Biochemist: What are the target and the starting design, and how do they sit together?

Structural biologist: The target is a DUF4325 domain-containing protein from Methanobrevibacter, possibly just one domain of it. The binder is a helical, 94-residue minibinder, and at the start it has no reliable placement on the target. All structures and binding effects here are computed, not measured.

Biochemist: The target sequence is MKVKEIKIEKEIYKKLGMRESAESFFKNLDNDVPTIIIDFDNVEFMSRSFAQEYIYQKTQRKNKIEETNMSKFVKSMYDVVCNDYKKHLTNL

The binder starts as MSKKFYRILLKIVRRFKGLIPPKTLRAIYKFLRRLAGRDSDSADGKLFFLQALYFIVDAVEDARLAGKDSPRTRWFRERNADDLIKAFELAAKA

The two are predicted to dock like this:
Amino acid sequence: MKVKEIKIEKEIYKKLGMRESAESFFKNLDNDVPTIIIDFDNVEFMSRSFAQEYIYQKTQRKNKIEETNMSKFVKSMYDVVCNDYKKHLTNL
Amino acid sequence: MSKKFYRILLKIVRRFKGLIPPKTLRAIYKFLRRLAGRDSDSADGKLFFLQALYFIVDAVEDARLAGKDSPRTRWFRERNADDLIKAFELAAKA
Repeated sequence: MKVKEIKIEKEIYKKLGMRESAESFFKNLDNDVPTIIIDFDNVEFMSRSFAQEYIYQKTQRKNKIEETNMSKFVKSMYDVVCNDYKKHLTNL
Repeated sequence: MSKKFYRILLKIVRRFKGLIPPKTLRAIYKFLRRLAGRDSDSADGKLFFLQALYFIVDAVEDARLAGKDSPRTRWFRERNADDLIKAFELAAKA
């Protein structure tokens, strides 16, 4: 089974600020690998708008996207936005 | 003085306040007041400044996306200020 690992800092930047950067990143992701591990090593910052787009794009894909090495600061933003997205899907 | 970041962000918010929904605008002002109480020379203060800056950019961007009903645009507009404040509070506790 193929797993592809991608360092998002190398593909974008150490500060993940712009919604369109997340959108572009997912456009370039391989569609044929069953699992992609996105490594957040060296990422110092993630904005709310980047996290929203990232999570939206992640939920639209058929392949499995996993995240590793998020700092506590980055993970806090990710988790809050992820939880808010889940509430949106289940609420009327 | 550390208040210069606060004043810069306040000018930006005032420039765009007519585009920002009132609830989001209140949350932005609330967040900016918290930034003003932080040490802008610290690493944490600089991260709060970046989050505040991108919060304002995001609020303006959400307003420009407003007016059309899609699942994506509806979600982007909802309660986004609360997400930012909560994330900072959790990160500050770590």

In the first trial, do the binder mutations Q to V at position 51 and W to E at position 75 help or hurt?

Structural biologist: They are predicted to hurt. Helix 3 loses an amide and helix 4 trades an aromatic ring for a charge. Neither version docks convincingly, so contacts offer no explanation.

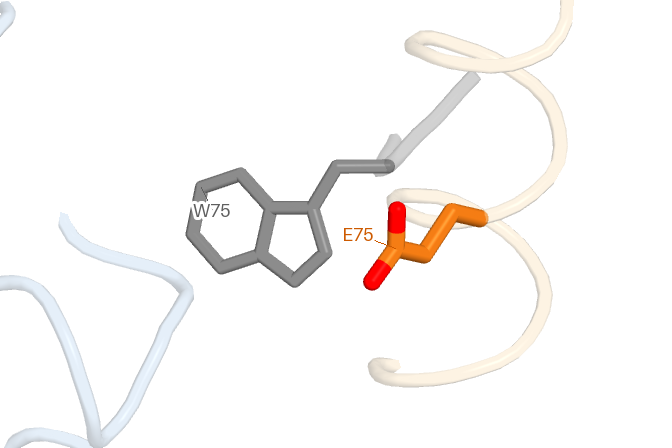
W to E at position 75, with the old binder overlaid on the new pose and no target residue near enough to draw; close-ups show old side chains gray, new ones orange and target residues blue. Here and below, any dashes link polar atoms that lie close in one sampled model; a bond that most other predictions lack is treated as absent in the text.

Biochemist: Are F to M at position 76 and N to E at position 80 likely to harm binding?

Structural biologist: Yes, likely harmful. A flexible chain replaces a ring in helix 4 and the following loop gains a charge, with the placement still uncertain.

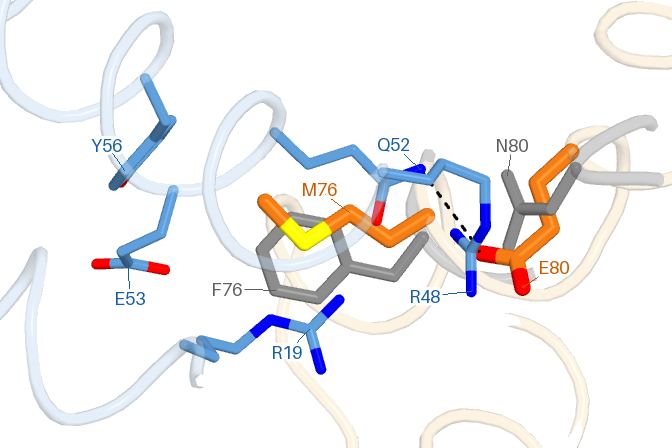
F to M at position 76 and N to E at position 80, with target R19, R48 and Y56.

Biochemist: How does R to Y at position 72 with E to M at position 78 stack up against the parent sequence?

Structural biologist: Behind it in predicted binding. Helix 4 gives up two charges for greasier side chains without finding a definite site.

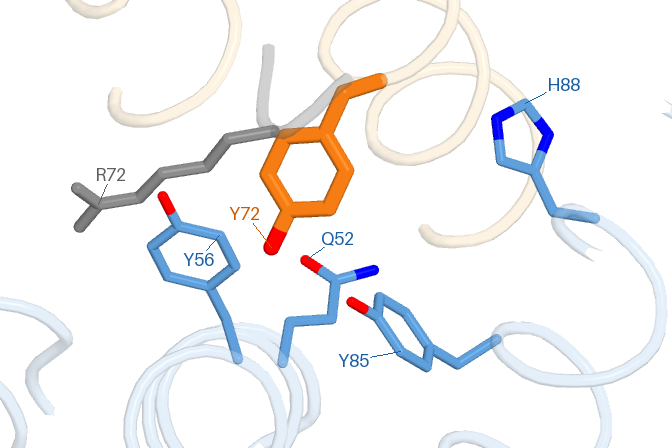
R to Y at position 72, overlaid, with target Q52, Y56 and H88.

Biochemist: What do D to L at position 58 and E to R at position 61 do to affinity?

Structural biologist: They lower it, as modelled. Helix 3 loses two acids and gains a base, and docking remains unresolved.

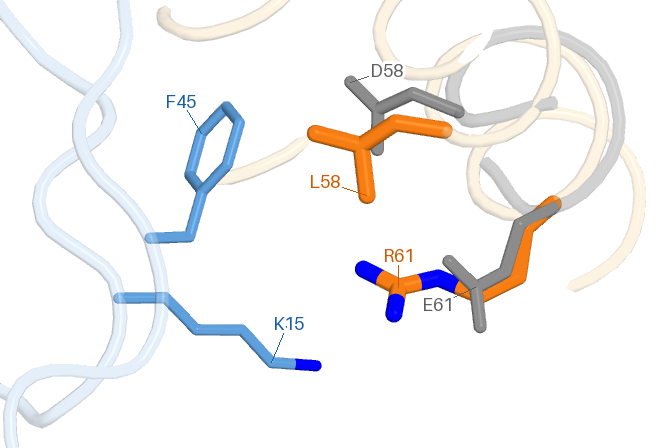
D to L at position 58 and E to R at position 61, overlaid, with target K15 and F45.

Biochemist: Do D to N at position 58 and E to L at position 61 help or hurt?

Structural biologist: They are expected to hurt. There are still no dependable contacts, but both trials remove the same acids, suggesting at least one is useful.

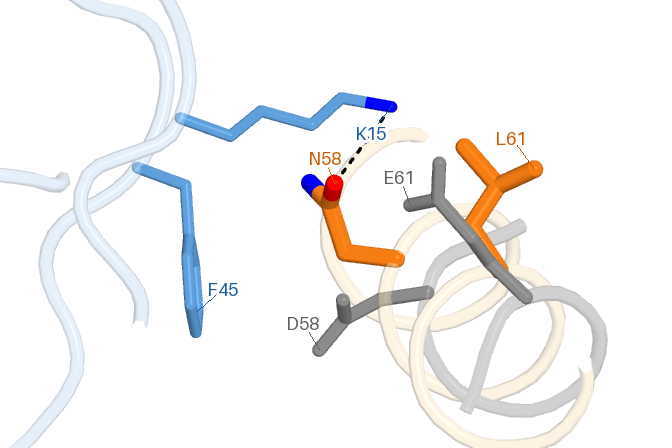
D to N at position 58 and E to L at position 61, overlaid, with target K15 and F45.

Biochemist: Are L to F at position 47 and L to R at position 84 likely to be harmful?

Structural biologist: Yes, that is the prediction. Helix 3 gains a ring and helix 5 a positive charge, but no trustworthy pose shows which matters.

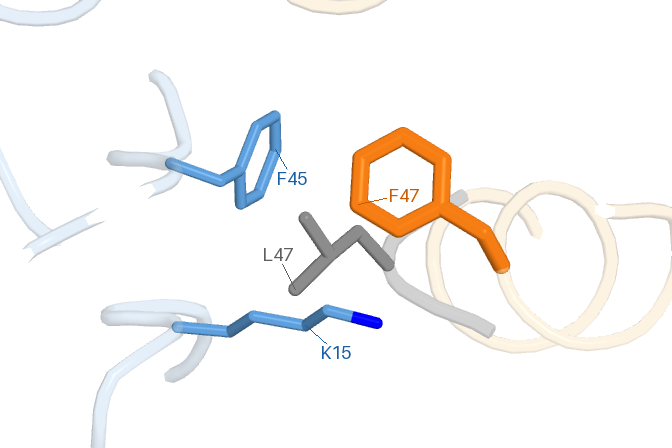
L to F at position 47, overlaid, with target K15 and F45.

Biochemist: How does L to W at position 47 with W to F at position 75 compare?

Structural biologist: It trails the parent sequence in computed binding and stays unplaced. Both rings tried at binder position 47 and both replacements for binder W75 fare worse, though always alongside another mutation.

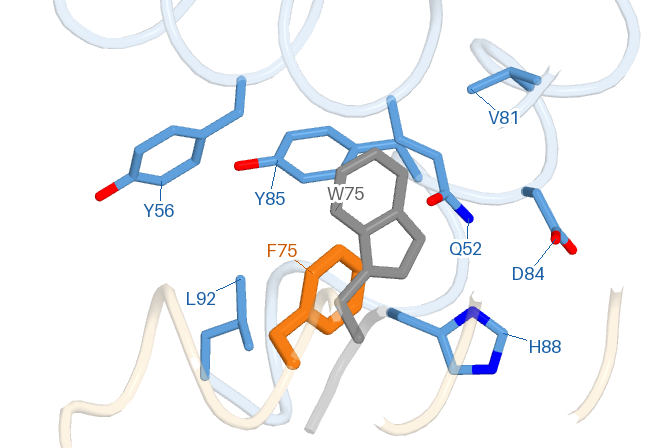
W to F at position 75, with target Y56, V81, D84 and Y85.

Biochemist: What do N to D at position 80 and F to I at position 88 do to affinity?

Structural biologist: Nothing meaningful; predicted affinity holds steady. The loop gains an acid, the helix 5 position stays hydrophobic, and no clear interface appears. The parent sequence stays.

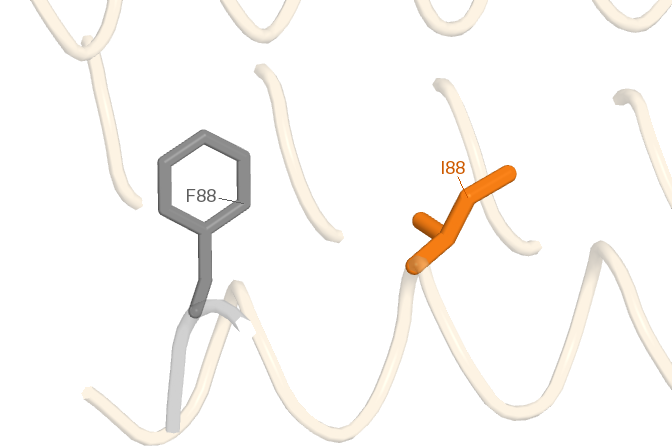
F to I at position 88, overlaid, with no target residue near enough to draw.

Biochemist: Do P to M at position 71 and A to V at position 91 help or hurt?

Structural biologist: They hurt, by prediction. Helix 4 loses a rigid proline and helix 5 gains a branched side chain. With the pose uncertain, the cause is too.

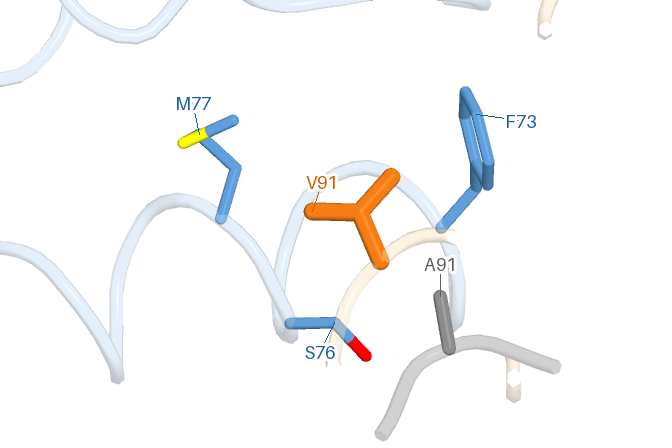
A to V at position 91, overlaid, with target F73, S76 and M77.

Biochemist: Are A to N at position 87 and A to G at position 91 likely to harm binding?

Structural biologist: Yes, likely harmful. Both replacements favor helices less than alanine does, which might weaken helix 5, but there are no firm contacts to consult.

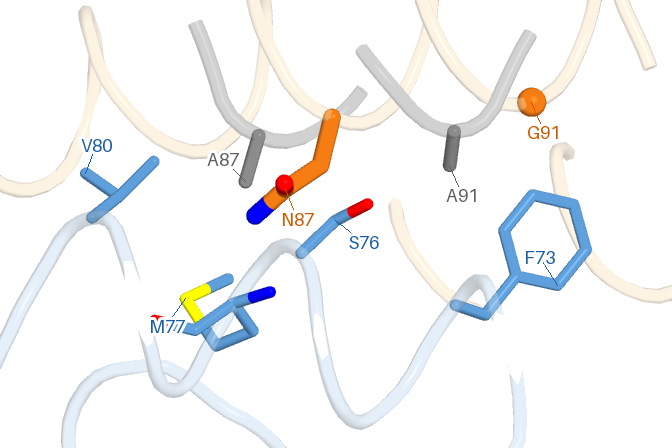
A to N at position 87 and A to G at position 91, with target F73, M77 and V80.

Biochemist: Where does Q to N at position 51 with A to L at position 94 stand?

Structural biologist: Behind the parent sequence in modelled binding. A shorter amide in helix 3 and a bulkier final residue leave the binder unsettled.

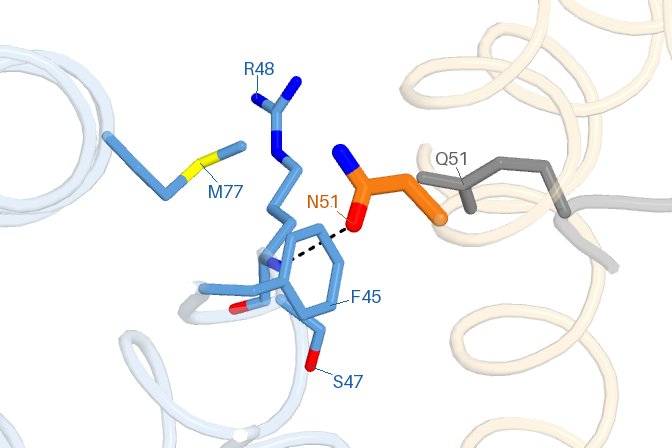
Q to N at position 51, overlaid, with target F45, R48 and M77.

Biochemist: What do L to I at position 35 and R to W at position 79 do to affinity?

Structural biologist: They raise predicted affinity, and this becomes the parent sequence. The binder now takes a definite position, with its loop residue W79 against target R48. An indole can stack on arginine, whereas the old arginine would repel it. Binder I35, in helix 2, makes no lasting target contact, so W79 is the more plausible cause, though it is not tested alone.

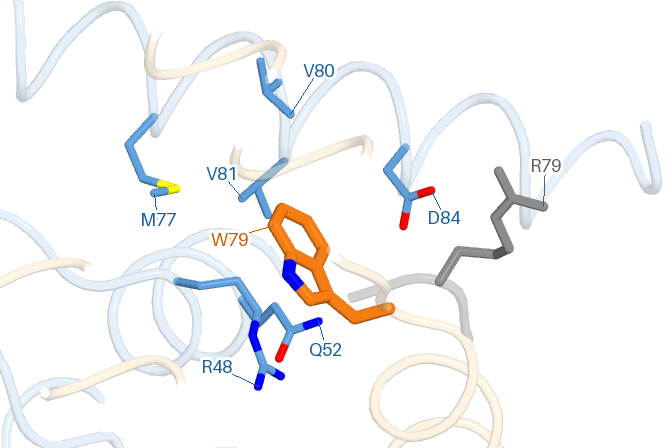
R to W at position 79, with target R48, V80, V81 and D84.

Biochemist: Do D to I at position 83 and K to F at position 86 help or hurt?

Structural biologist: They are predicted to hurt, and the pose becomes unreliable again. In helix 5, binder D83 lies near the like-charged target D84, while binder K86 has no consistent partner. Removing that repulsion looks attractive, so the contacts don't explain the loss.

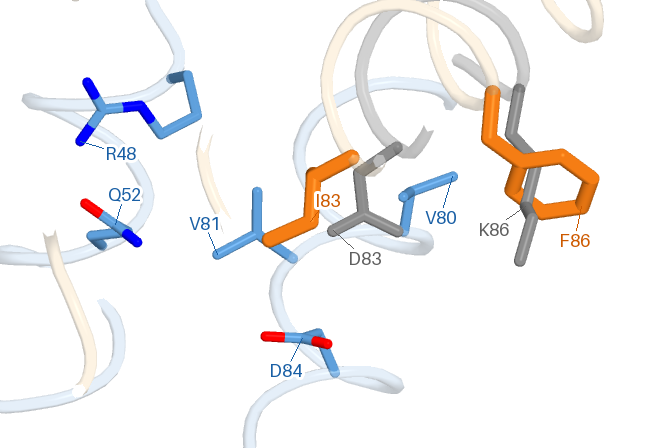
D to I at position 83 and K to F at position 86, with target V80, V81 and D84.

Biochemist: Are F to K at position 48 and W to L at position 79 likely to be harmful?

Structural biologist: Yes, likely harmful, and the placement is lost. In the parent sequence, binder F48 rests against target F73 and binder W79 against target R48. Lysine may suit the aromatic neighbor poorly, and leucine lacks a flat face for arginine; either could be responsible.

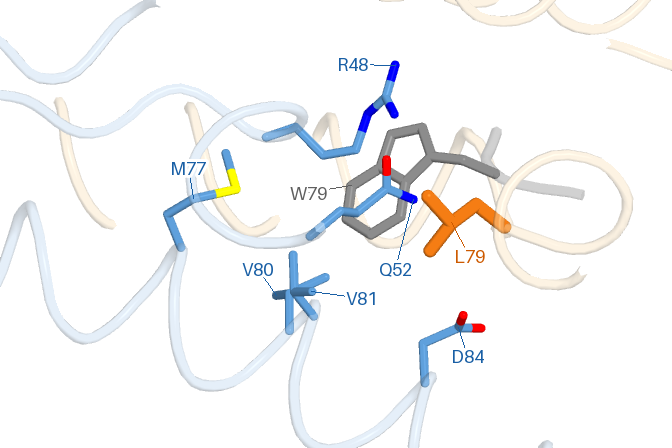
W to L at position 79, with target R48, V80 and V81.

Biochemist: How does R to K at position 72 with E to S at position 78 stack up?

Structural biologist: Ahead in predicted binding, so both carry forward. Binder K72 keeps the arginine's salt bridge to target E53 and contact with target Y56, and also nestles against E53. Binder S78 only grazes target D84 and H88, giving up the glutamate's hydrogen bond to H88.

Elsewhere, binder W75 settles against target Y56, binder D58 trades its salt bridge with target R48 for a hydrogen bond to that residue's backbone, and binder D83 no longer crowds target D84. The gain may come from this reseating.

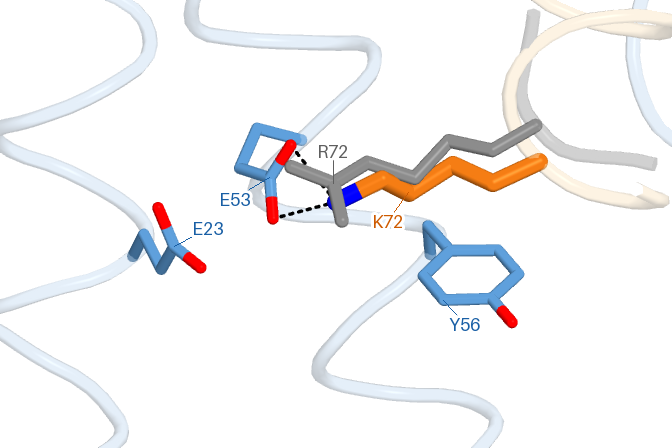
R to K at position 72, with target E23, E53 and Y56.

Biochemist: What do F to V at position 48 and A to M at position 92 do to affinity?

Structural biologist: They raise it, as computed, giving a new parent sequence. Binder V48 loses the ring's contact with target F73, but M92 in helix 5 lies against F73, where alanine only brushed target K72 and F73. Flexible methionine plausibly takes over covering that ring. Binder E61 also gains a salt bridge to target R19.

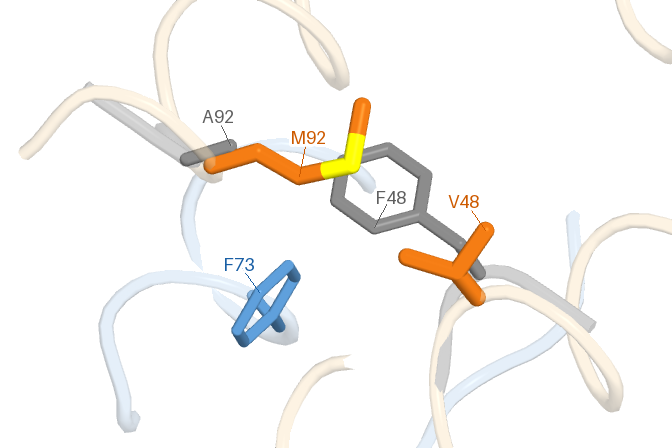
F to V at position 48 and A to M at position 92, with target F73.

Biochemist: Do F to R at position 76 and L to E at position 84 help or hurt?

Structural biologist: They help greatly in the prediction, and both are kept. The local contacts don't explain it. Binder F76 lies against target R19, Q52, E53 and Y56, with a backbone hydrogen bond to Q52; R76 touches only the like-charged R19. Binder L84 rests on target M77, whereas E84 just skims M77 and R48.

Changes elsewhere may account for it. Binder W79 spreads onto target V81 and D84, and binder D58 regains its salt bridge to target R48 in place of the backbone bond. However, binder Q51 leaves target F45, and binder D83 loses a salt bridge to target K87.

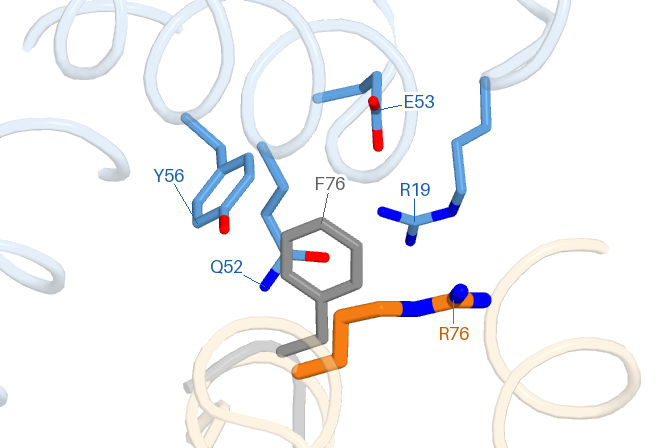
F to R at position 76, with target R19, Q52, E53 and Y56.

Biochemist: Which design is best overall?

Structural biologist: This last one, with a confidently modelled interface and predicted binding far ahead of the start. Its sequence is MSKKFYRILLKIVRRFKGLIPPKTLRAIYKFLRRIAGRDSDSADGKLVFLQALYFIVDAVEDARLAGKDSPKTRWRRSWNADDEIKAFELAMKA

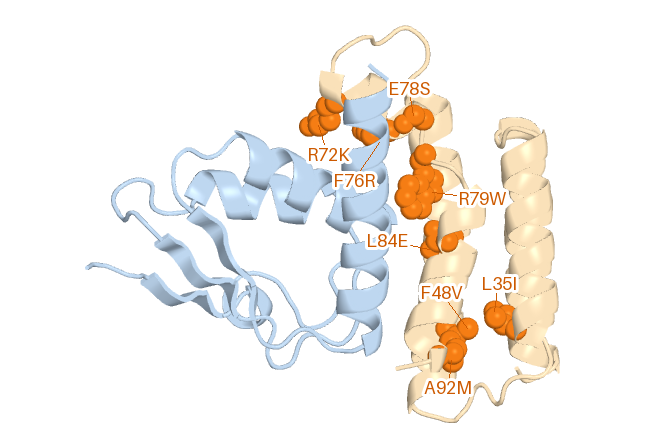
The final complex, target pale blue and binder pale orange, with side chains that differ from the start as orange spheres.

Biochemist: So what does this target want from a binder?

Structural biologist: The predictions favor large aromatics at binder positions 75 and 79. W75 lies among target Q52, I55, Y56, V81, Y85 and H88 and hydrogen-bonds to D84, while W79 covers target R48, V80, V81 and D84.

They also favor acids along helix 3. Binder D58, E61 and D62 pair with the target's R48 and R19, D58 also hydrogen-bonds to target S49, and binder D44 pairs with target K72. A base at binder position 72 meets target E53.

Nonpolar surface completes the interface. Binder L47, V48, A91 and M92 surround target F73, with V48 making contact in the final pose. Binder L50 and Y54 cover target F45, and binder A87 fits against target M77 and V80.

The predictions argue against shrinking either tryptophan, removing the acids at 58 and 61, putting a ring at 47 or replacing A91, although every such mutation comes paired with another. Nearby like charges need not be removed on sight: several remain in the best design, including binder R76 beside target R19.